# Tuning a minibinder against a Thiohalocapsa host attachment protein

The target is a host attachment protein from Thiohalocapsa, or possibly one domain of it. The binding site spans strands, helices and loops, mixing nonpolar patches with acidic side chains.

Target: MKTWLIVTDAARARLYALADRSSPLEELQDLVHPAARLKGEEIESDRPGRAFDSHGEQRHAMEPSTQPKHEEAMHFAHEIADLLREGLDAHRFDQLCVIAPPQFMGLLRETMDDAVRRTVKGELVKDLTRESTDRIAAEAWAML

Starting binder, a 67-residue minibinder that meets the target with two helices: NPLLEILEALRERIERTERLIAEYARRGGSEENRFNLRLYRRQLAYYRYYFRYFLRRYREEERRRRQ

Backbone model:
Amino acid sequence: MKTWLIVTDAARARLYALADRSSPLEELQDLVHPAARLKGEEIESDRPGRAFDSHGEQRHAMEPSTQPKHEEAMHFAHEIADLLREGLDAHRFDQLCVIAPPQFMGLLRETMDDAVRRTVKGELVKDLTRESTDRIAAEAWAML
Amino acid sequence: NPLLEILEALRERIERTERLIAEYARRGGSEENRFNLRLYRRQLAYYRYYFRYFLRRYREEERRRRQ
């Protein structure tokens, strides 16, 4: 049983592979959302309608913006959902654990497709993005 | 300047990711290593995209500030 752990909020996503209780977490991604560092009116409400990835992978359409901070959080949630789908399609995990604060957990549920959503084994509604990998590992193993 | 701070942070993240890619490229060709290398390349493209985006924003702000 291959398990991935995503620890995230609207500003940062930390992705790990879990091997066993005695092994350190293997970091797969540490993704910081740059727009989360801007405040209020510094965020452009209608940025270019393309998200870029490496090597010409299909870009995802941007939603029209009526609330810039919400739009940026939705964009980040979509980026995370795409990453999780890529790993699932490549057979890199069979089950997923999610740690996120309440609002962002909701965004993740909305943006994950059904295939990824069905792999979710446990959810912890907390923001642990600034915690040590030791603390994160302890919480992840407690969910399993 | 908040845009300049974002650009500096992105530059540091780009450099860190480039070092990780170089390290993983030396490890050889296991399927797990190739997938992880692909993930780090995805991360690099993500940061480079935002670096170009915020650099354009910074240049536009500088032009307006000078007028």
């Amino acid at each position: 049983m291959k398990t991935w752990l995503i620890v995230t909020d609207a500003a940062r996503a930390r992705l790990y592979a879990l091997a066993d209780r005695s092994s350190p977490l293997e970091e797969l991604q540490d993704l910081v959302h740059p727009a989360a560092r801007l405040k209020g009116e510094e965020i452009e409400s209608d940025r270019p309608g393309r998200a870029f990835d490496s090597h010409g992978e299909q870009r995802h359409a941007m939603e029209p913006s009526t609330q810039p901070k919400h739009e940026e959080a939705m964009h980040f949630a979509h980026e995370i959902a795409d990453l999780l789908r890529e790993g699932l399609d490549a057979h890199r995990f069979d089950q997923l654990c999610v740690i996120a604060p309440p609002q962002f957990m909701g965004l993740l549920r909305e943006t994950m497709d059904d295939a990824v959503r069905r792999t979710v084994k446990g959810e912890l509604v907390k923001d642990l993005t600034r915690e040590s990998t030791d603390r994160i590992a302890a919480e992840a193993w407690a969910m399993l | 300047n908040p845009l300049l701070e974002i650009l500096e942070a992105l530059r540091e993240r780009i450099e860190r990711t480039e070092r990780l890619i170089a390290e993983y490229a030396r490890r050889g060709g296991s399927e797990e290593n190739r997938f992880n290398l692909r993930l780090y390349r995805r991360q690099l493209a993500y940061y480079r995209y935002y670096f170009r985006y915020f650099l354009r924003r910074y240049r536009e702000e500088e032009r307006r500030r000078r007028q």

Structures and outcomes here all come from computer prediction, with nothing measured in an assay. Each candidate is built on, and compared with, the best design so far, called the reference. Changes always refer to binder residues.

## F54Y

Binder F54, on helix 2, rests against target P34, A35 and L38. Does F54Y affect binding?

Result: It doesn't appear to in the prediction, and the reference stays. Tyrosine only grazes target A35, so this position seems to tolerate a ring that sits more loosely.

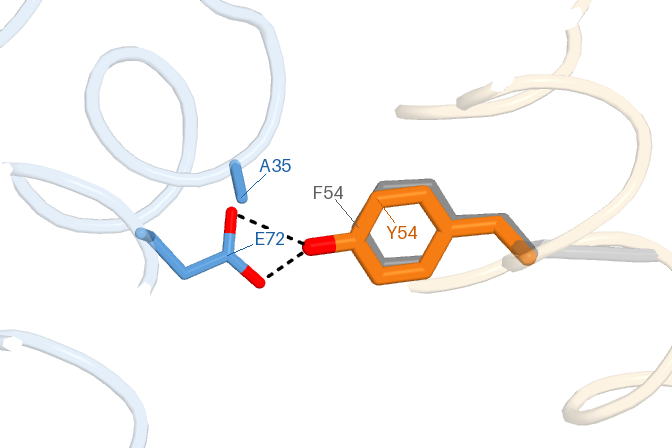
F54Y near target A35 and E72, with the old binder overlaid on the new pose; close-ups show old side chains gray, new ones orange and target residues blue. Each close-up shows one of several predicted models, with close polar atoms joined by dashes; the text goes by what most predictions agree on, which may be fewer bonds.

## P2S + Y50L

Binder P2, on helix 1, touches target E42, while Y50, on helix 2, lies against target H33 and P34. Is P2S + Y50L neutral for binding?

Result: No, it is predicted to be detrimental. S2 hydrogen-bonds to target E42, but L50 hardly reaches H33. Lost ring packing may outweigh new contacts elsewhere, though neither change is tested alone.

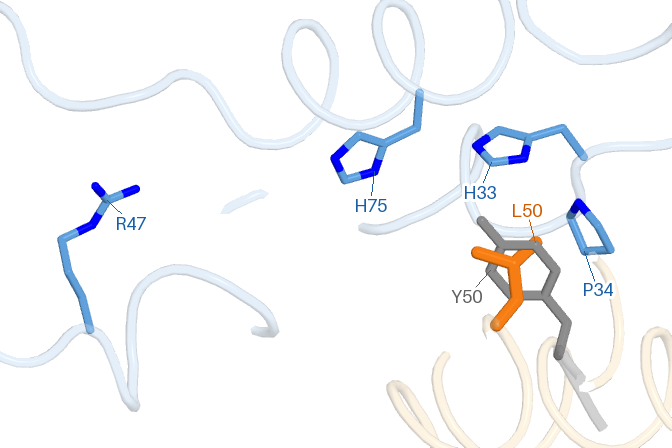
Y50L with target H33, P34, R47 and H75.

## Q43E

Binder Q43, on helix 2, leans on target L31. With Q43E, how would the binder fare?

Result: Likely far better than the reference, so the change is carried forward. E43 keeps the L31 contact and hydrogen-bonds to target Q29, while binder Y40 bonds to the backbone of target L28. Glutamate matches glutamine in size but is a stronger acceptor, which probably helps anchor the helix to this strand.

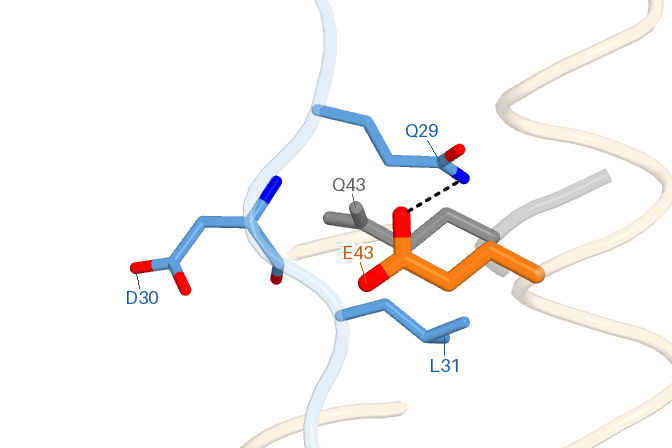
Q43E with target Q29, D30 and L31.

## R57L

Binder R57, late in helix 2, hydrogen-bonds to the backbone of target E42 and touches E44. Does R57L alter binding?

Result: Modelled binding hardly moves, and arginine stays. Leucine finds no lasting partner, suggesting that these peripheral contacts add little at this stage.

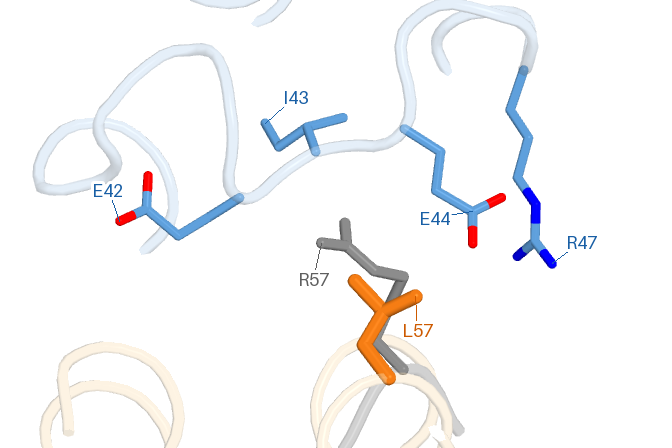
R57L with target E42, I43, E44 and R47.

## N36F + R42Q

On helix 2, binder N36 brushes target L28, and R42 forms salt bridges with target E79 and E86. Is N36F + R42Q a neutral pair?

Result: No, the prediction is worse. F36 settles against L28, but the pose shifts: Q42 meets target G49, R50 and A51, and binder L39 and E43 lose their hydrogen bonds to Q29. Losing the positive charge may unmoor the helix, although N36F could contribute.

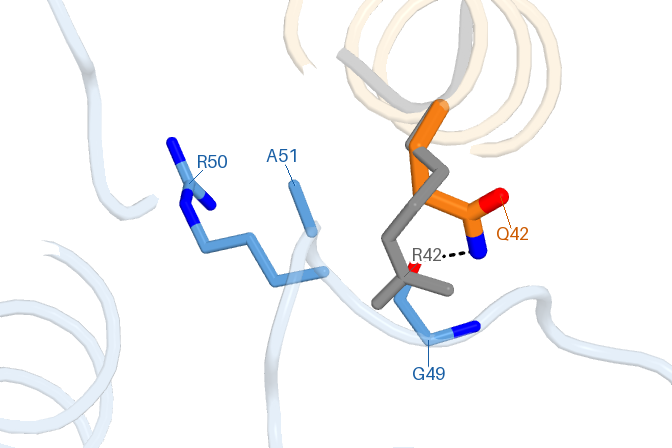
R42Q with target G49, R50 and A51, the old binder overlaid on the new pose.

## R13N + F35D

Binder R13, on helix 1, hydrogen-bonds to the backbone of target D30 and touches V32. F35, on helix 2, nestles among target W4, E86, G87, A90 and R92. How would R13N + F35D compare with the reference?

Result: Likely far worse, and the model cannot place the binder reliably. Asparagine lacks arginine's reach, and aspartate brings negative charge to a largely nonpolar patch beside E86. Either could be responsible.

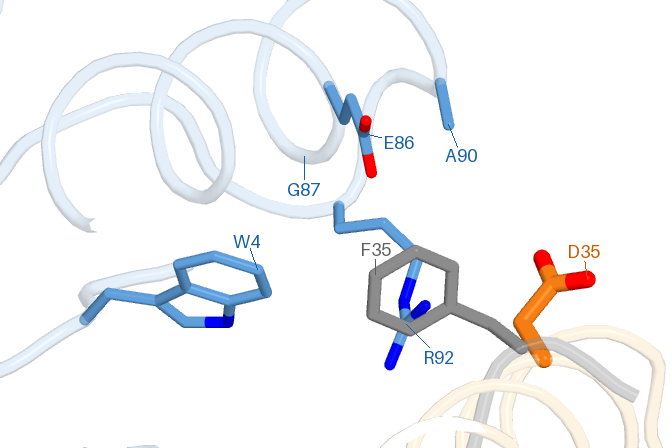
F35D with target W4, E86, G87, A90 and R92.

## R13K + R56M

Binder R13 contacts target D30 and V32, whereas R56, on helix 2, has no consistent partner. Does R13K + R56M affect binding?

Result: It seems to, as predicted binding weakens. K13 keeps arginine's contacts and M56 stays off the target, so the contacts do not explain the loss.

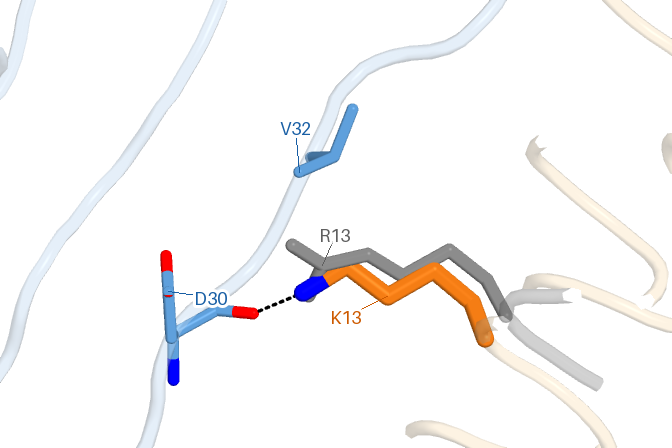
R13K with target D30 and V32.

## R42H + F54M

Binder R42 pairs with target E79 and E86, and F54 covers target A35 and L38. Is R42H + F54M neutral?

Result: No, it is predicted to be very harmful, leaving the binder's position uncertain. Histidine is shorter than arginine and mostly uncharged, so it probably cannot bridge the glutamates. Losing the ring at 54 may add to the damage.

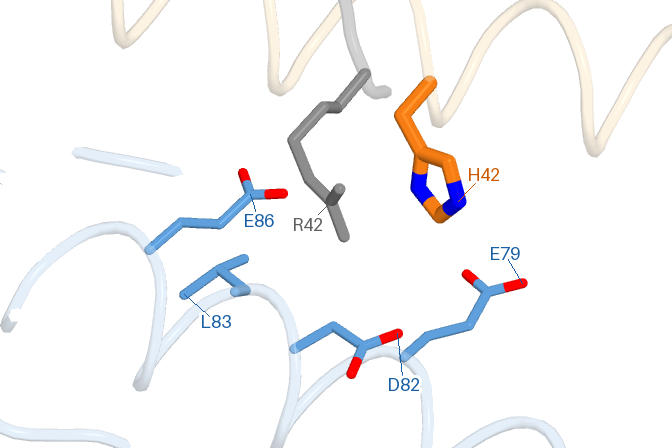
R42H with target E79, D82, L83 and E86.

## I6F + F54V

Binder I6, on helix 1, touches target L38, as does F54, which also meets A35. How would the binder do with I6F + F54V?

Result: Likely much worse than the reference. F6 spreads over target P34, R37 and L38, but V54 loses hold, and binder R57 drops its hydrogen bond to target E42. More bulk on one helix apparently cannot replace bulk removed from the other, and may itself crowd the site.

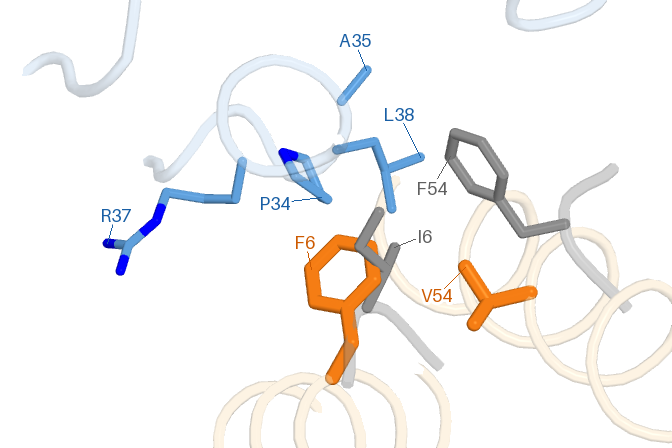
I6F + F54V with target P34, A35, R37 and L38.

## P2N + R42V

Binder P2 sits against target E42, and binder R42 reaches target E79 and E86. Does P2N + R42V influence binding?

Result: It seems to: computed binding falls sharply, with no dependable arrangement of the complex. Valine cannot form salt bridges. Every replacement of R42 accompanies a loss, which points to the arginine, but each comes with a second change.

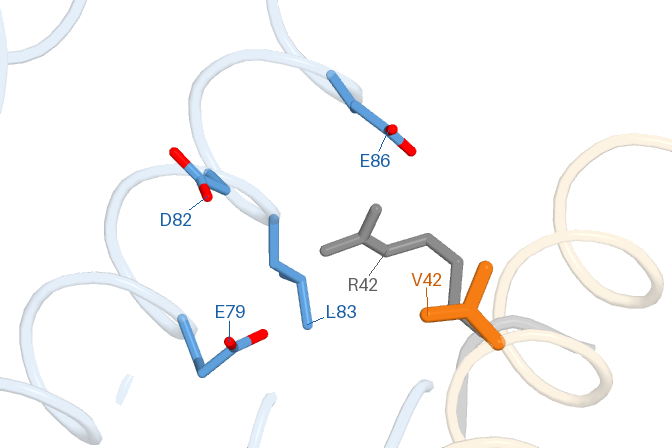
R42V with target E79, D82, L83 and E86.

## Y46F + Y50K

On helix 2, binder Y46 lies among target L31, H33, F76 and E79, hydrogen-bonding to H33. Y50 touches target H33 and R47, hydrogen-bonding to the latter. Is Y46F + Y50K neutral?

Result: No, it is predicted to be beneficial, and both changes enter the reference. F46 keeps the packing without the hydroxyl. K50 forms a salt bridge with target E72 and a hydrogen bond to H75. A nonpolar ring beside a long positive side chain plausibly suits this partly greasy, partly acidic surface, but the credit cannot be divided.

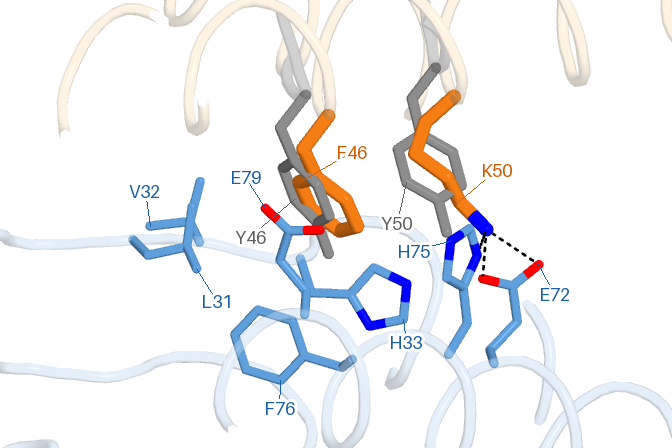
Y46F + Y50K with target L31, V32, H33, E72, H75, F76 and E79.

## I6V

Binder I6 now rests on target A35 and L38. Were the binder to carry I6V, how would it fare?

Result: Likely better than the reference, and valine is kept. V6 adds target P34 to its contacts, and binder E5 gains a backbone hydrogen bond with target R37. Binder Y53 and F54 also reach target I43. The smaller side chain may let the helices sit closer, consistent with the poor showing of the candidate containing F6.

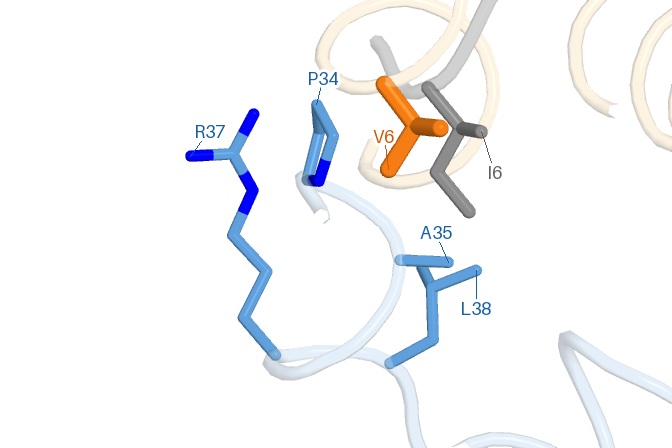
I6V with target P34, A35, R37 and L38.

## E60D

Binder E60, near the end of helix 2, skims target S45. Does E60D affect binding?

Result: No effect is apparent in the model, so the reference stands. The shorter aspartate slips out of contact, probably with little to lose at this fringe.

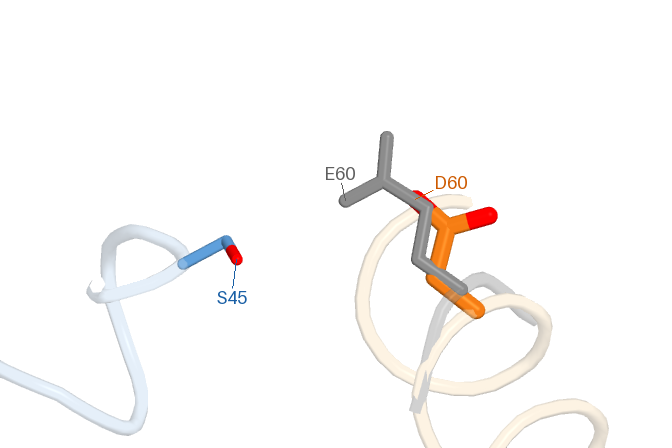
E60D with target S45.

## L39D

Binder L39, on helix 2, shares a backbone hydrogen bond with target Q29. Is L39D neutral?

Result: No, it is predicted to be severely detrimental, and the binder's placement becomes unreliable. Leucine lies near target L83 in several models, so aspartate may bury a charge in nonpolar surroundings. It also favors helices less.

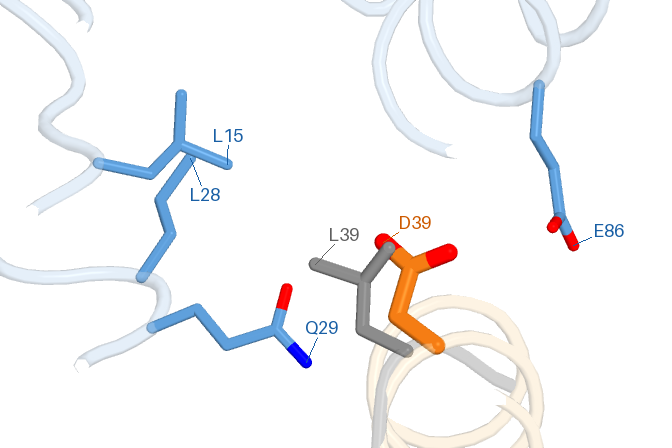
L39D overlaid on the earlier design's pose, with target L15, L28, Q29 and E86.

## L39F

The same binder leucine, beside target Q29, can instead become aromatic. How would L39F compare with the reference?

Result: Likely far worse, again without a trustworthy model of the complex. Being nonpolar is apparently not enough: the position seems to need leucine's size and shape too.

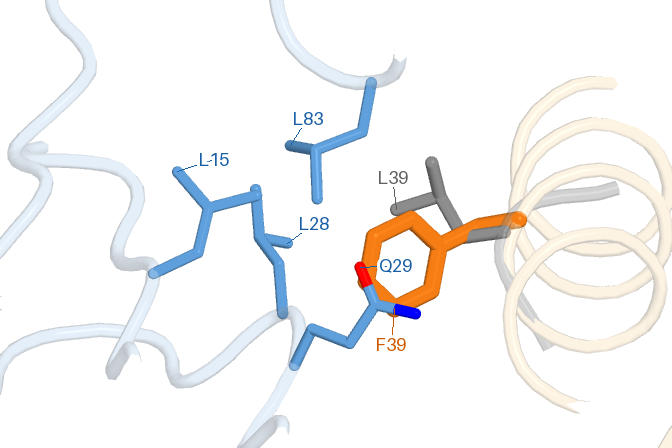
L39F overlaid on the earlier design's pose, with target L15, L28, Q29 and L83.

## E5K

Binder E5, on helix 1, makes a backbone hydrogen bond with target R37. Does E5K affect binding?

Result: It seems to: predicted binding drops steeply, and no convincing pose emerges. Lysine may repel R37, and positive charge is also unfavorable near the start of a helix.

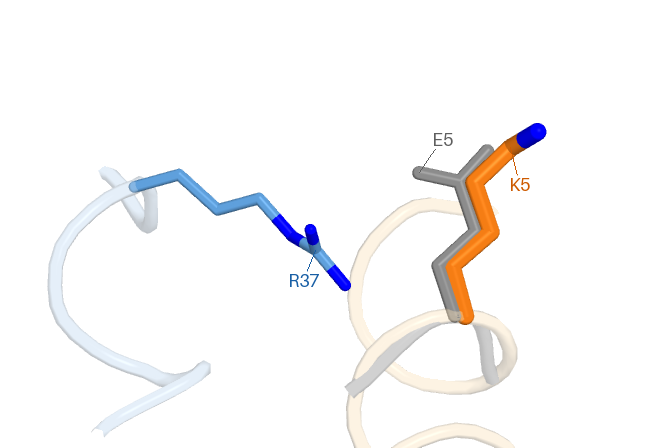
E5K overlaid on the earlier design's pose, with target R37.

## Y40H

Binder Y40, on helix 2, makes only glancing contact with target L28 and Q29. Is Y40H neutral?

Result: Yes, neutral as modelled, and tyrosine is retained. Histidine touches the same residues just as lightly. The bond between binder E5 and target R37 disappears without evident cost, suggesting that E5K's problem is charge more than that bond.

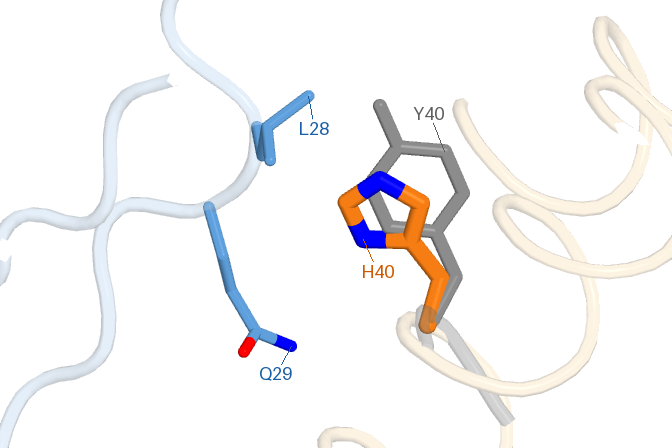
Y40H with target L28 and Q29.

## L39I + K50W

Binder L39 bonds with target Q29, while K50 pairs with target E72 and hydrogen-bonds to H75. How would the binder fare with L39I + K50W?

Result: Likely far worse than the reference. I39 presses against target Q29 and L83 without the hydrogen bond. W50 covers target H33, E72 and H75 but forfeits lysine's polar interactions. Altered shape at 39, lost charge at 50, or both may be responsible.

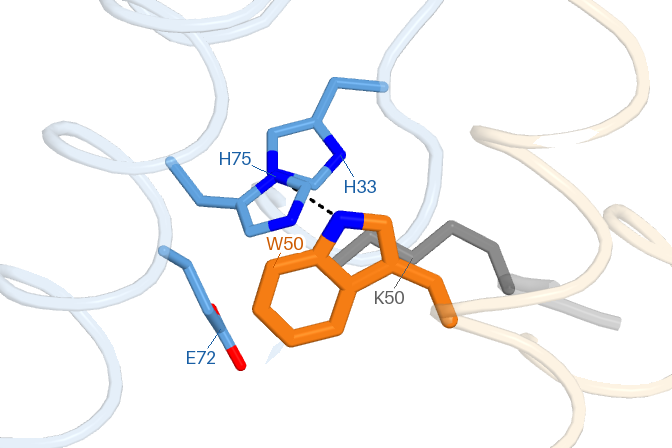
K50W with target H33, E72 and H75.

## The resulting design

The best design carries I6V + Q43E + Y46F + Y50K. It is predicted to bind far better than the start, with a confidently modelled interface.

Its sequence: NPLLEVLEALRERIERTERLIAEYARRGGSEENRFNLRLYRRELAFYRYKFRYFLRRYREEERRRRQ

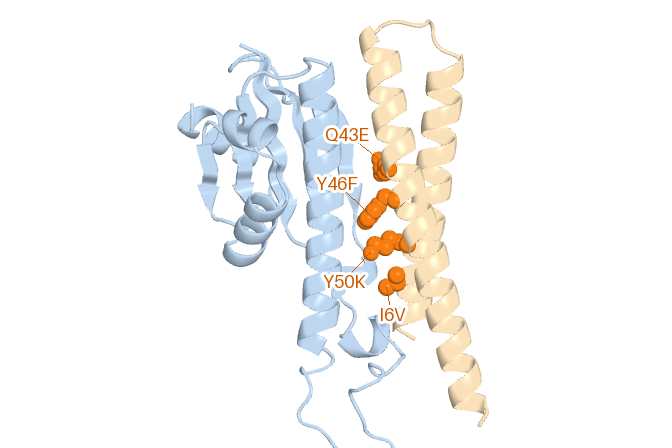
The whole final complex, with the target pale blue, the binder pale orange and side chains that differ from the start as orange spheres.

## What this target wants

Along binder helix 2, the predictions favor glutamate at 43 to accept a hydrogen bond from target Q29, and leucine at 39. Paired changes also support long positive side chains at 42, facing target E79 and E86, and at 50, facing E72. Aromatic rings fill out the interface: F35 near target W4, F46 near F76, Y47 near V32, and F54 near A35, where tyrosine also serves.

On helix 1, the predictions favor a small nonpolar residue at 6 against target P34, A35 and L38, glutamate at 5 near R37 and, less certainly, arginine at 13 beside D30.

They argue against charge or extra bulk at 39, lysine at 5, and probably the removal of positive charge at 42 or of the rings at 35 and 54. Binder positions 40, 57 and 60 tolerate the changes tried, with no predicted gain.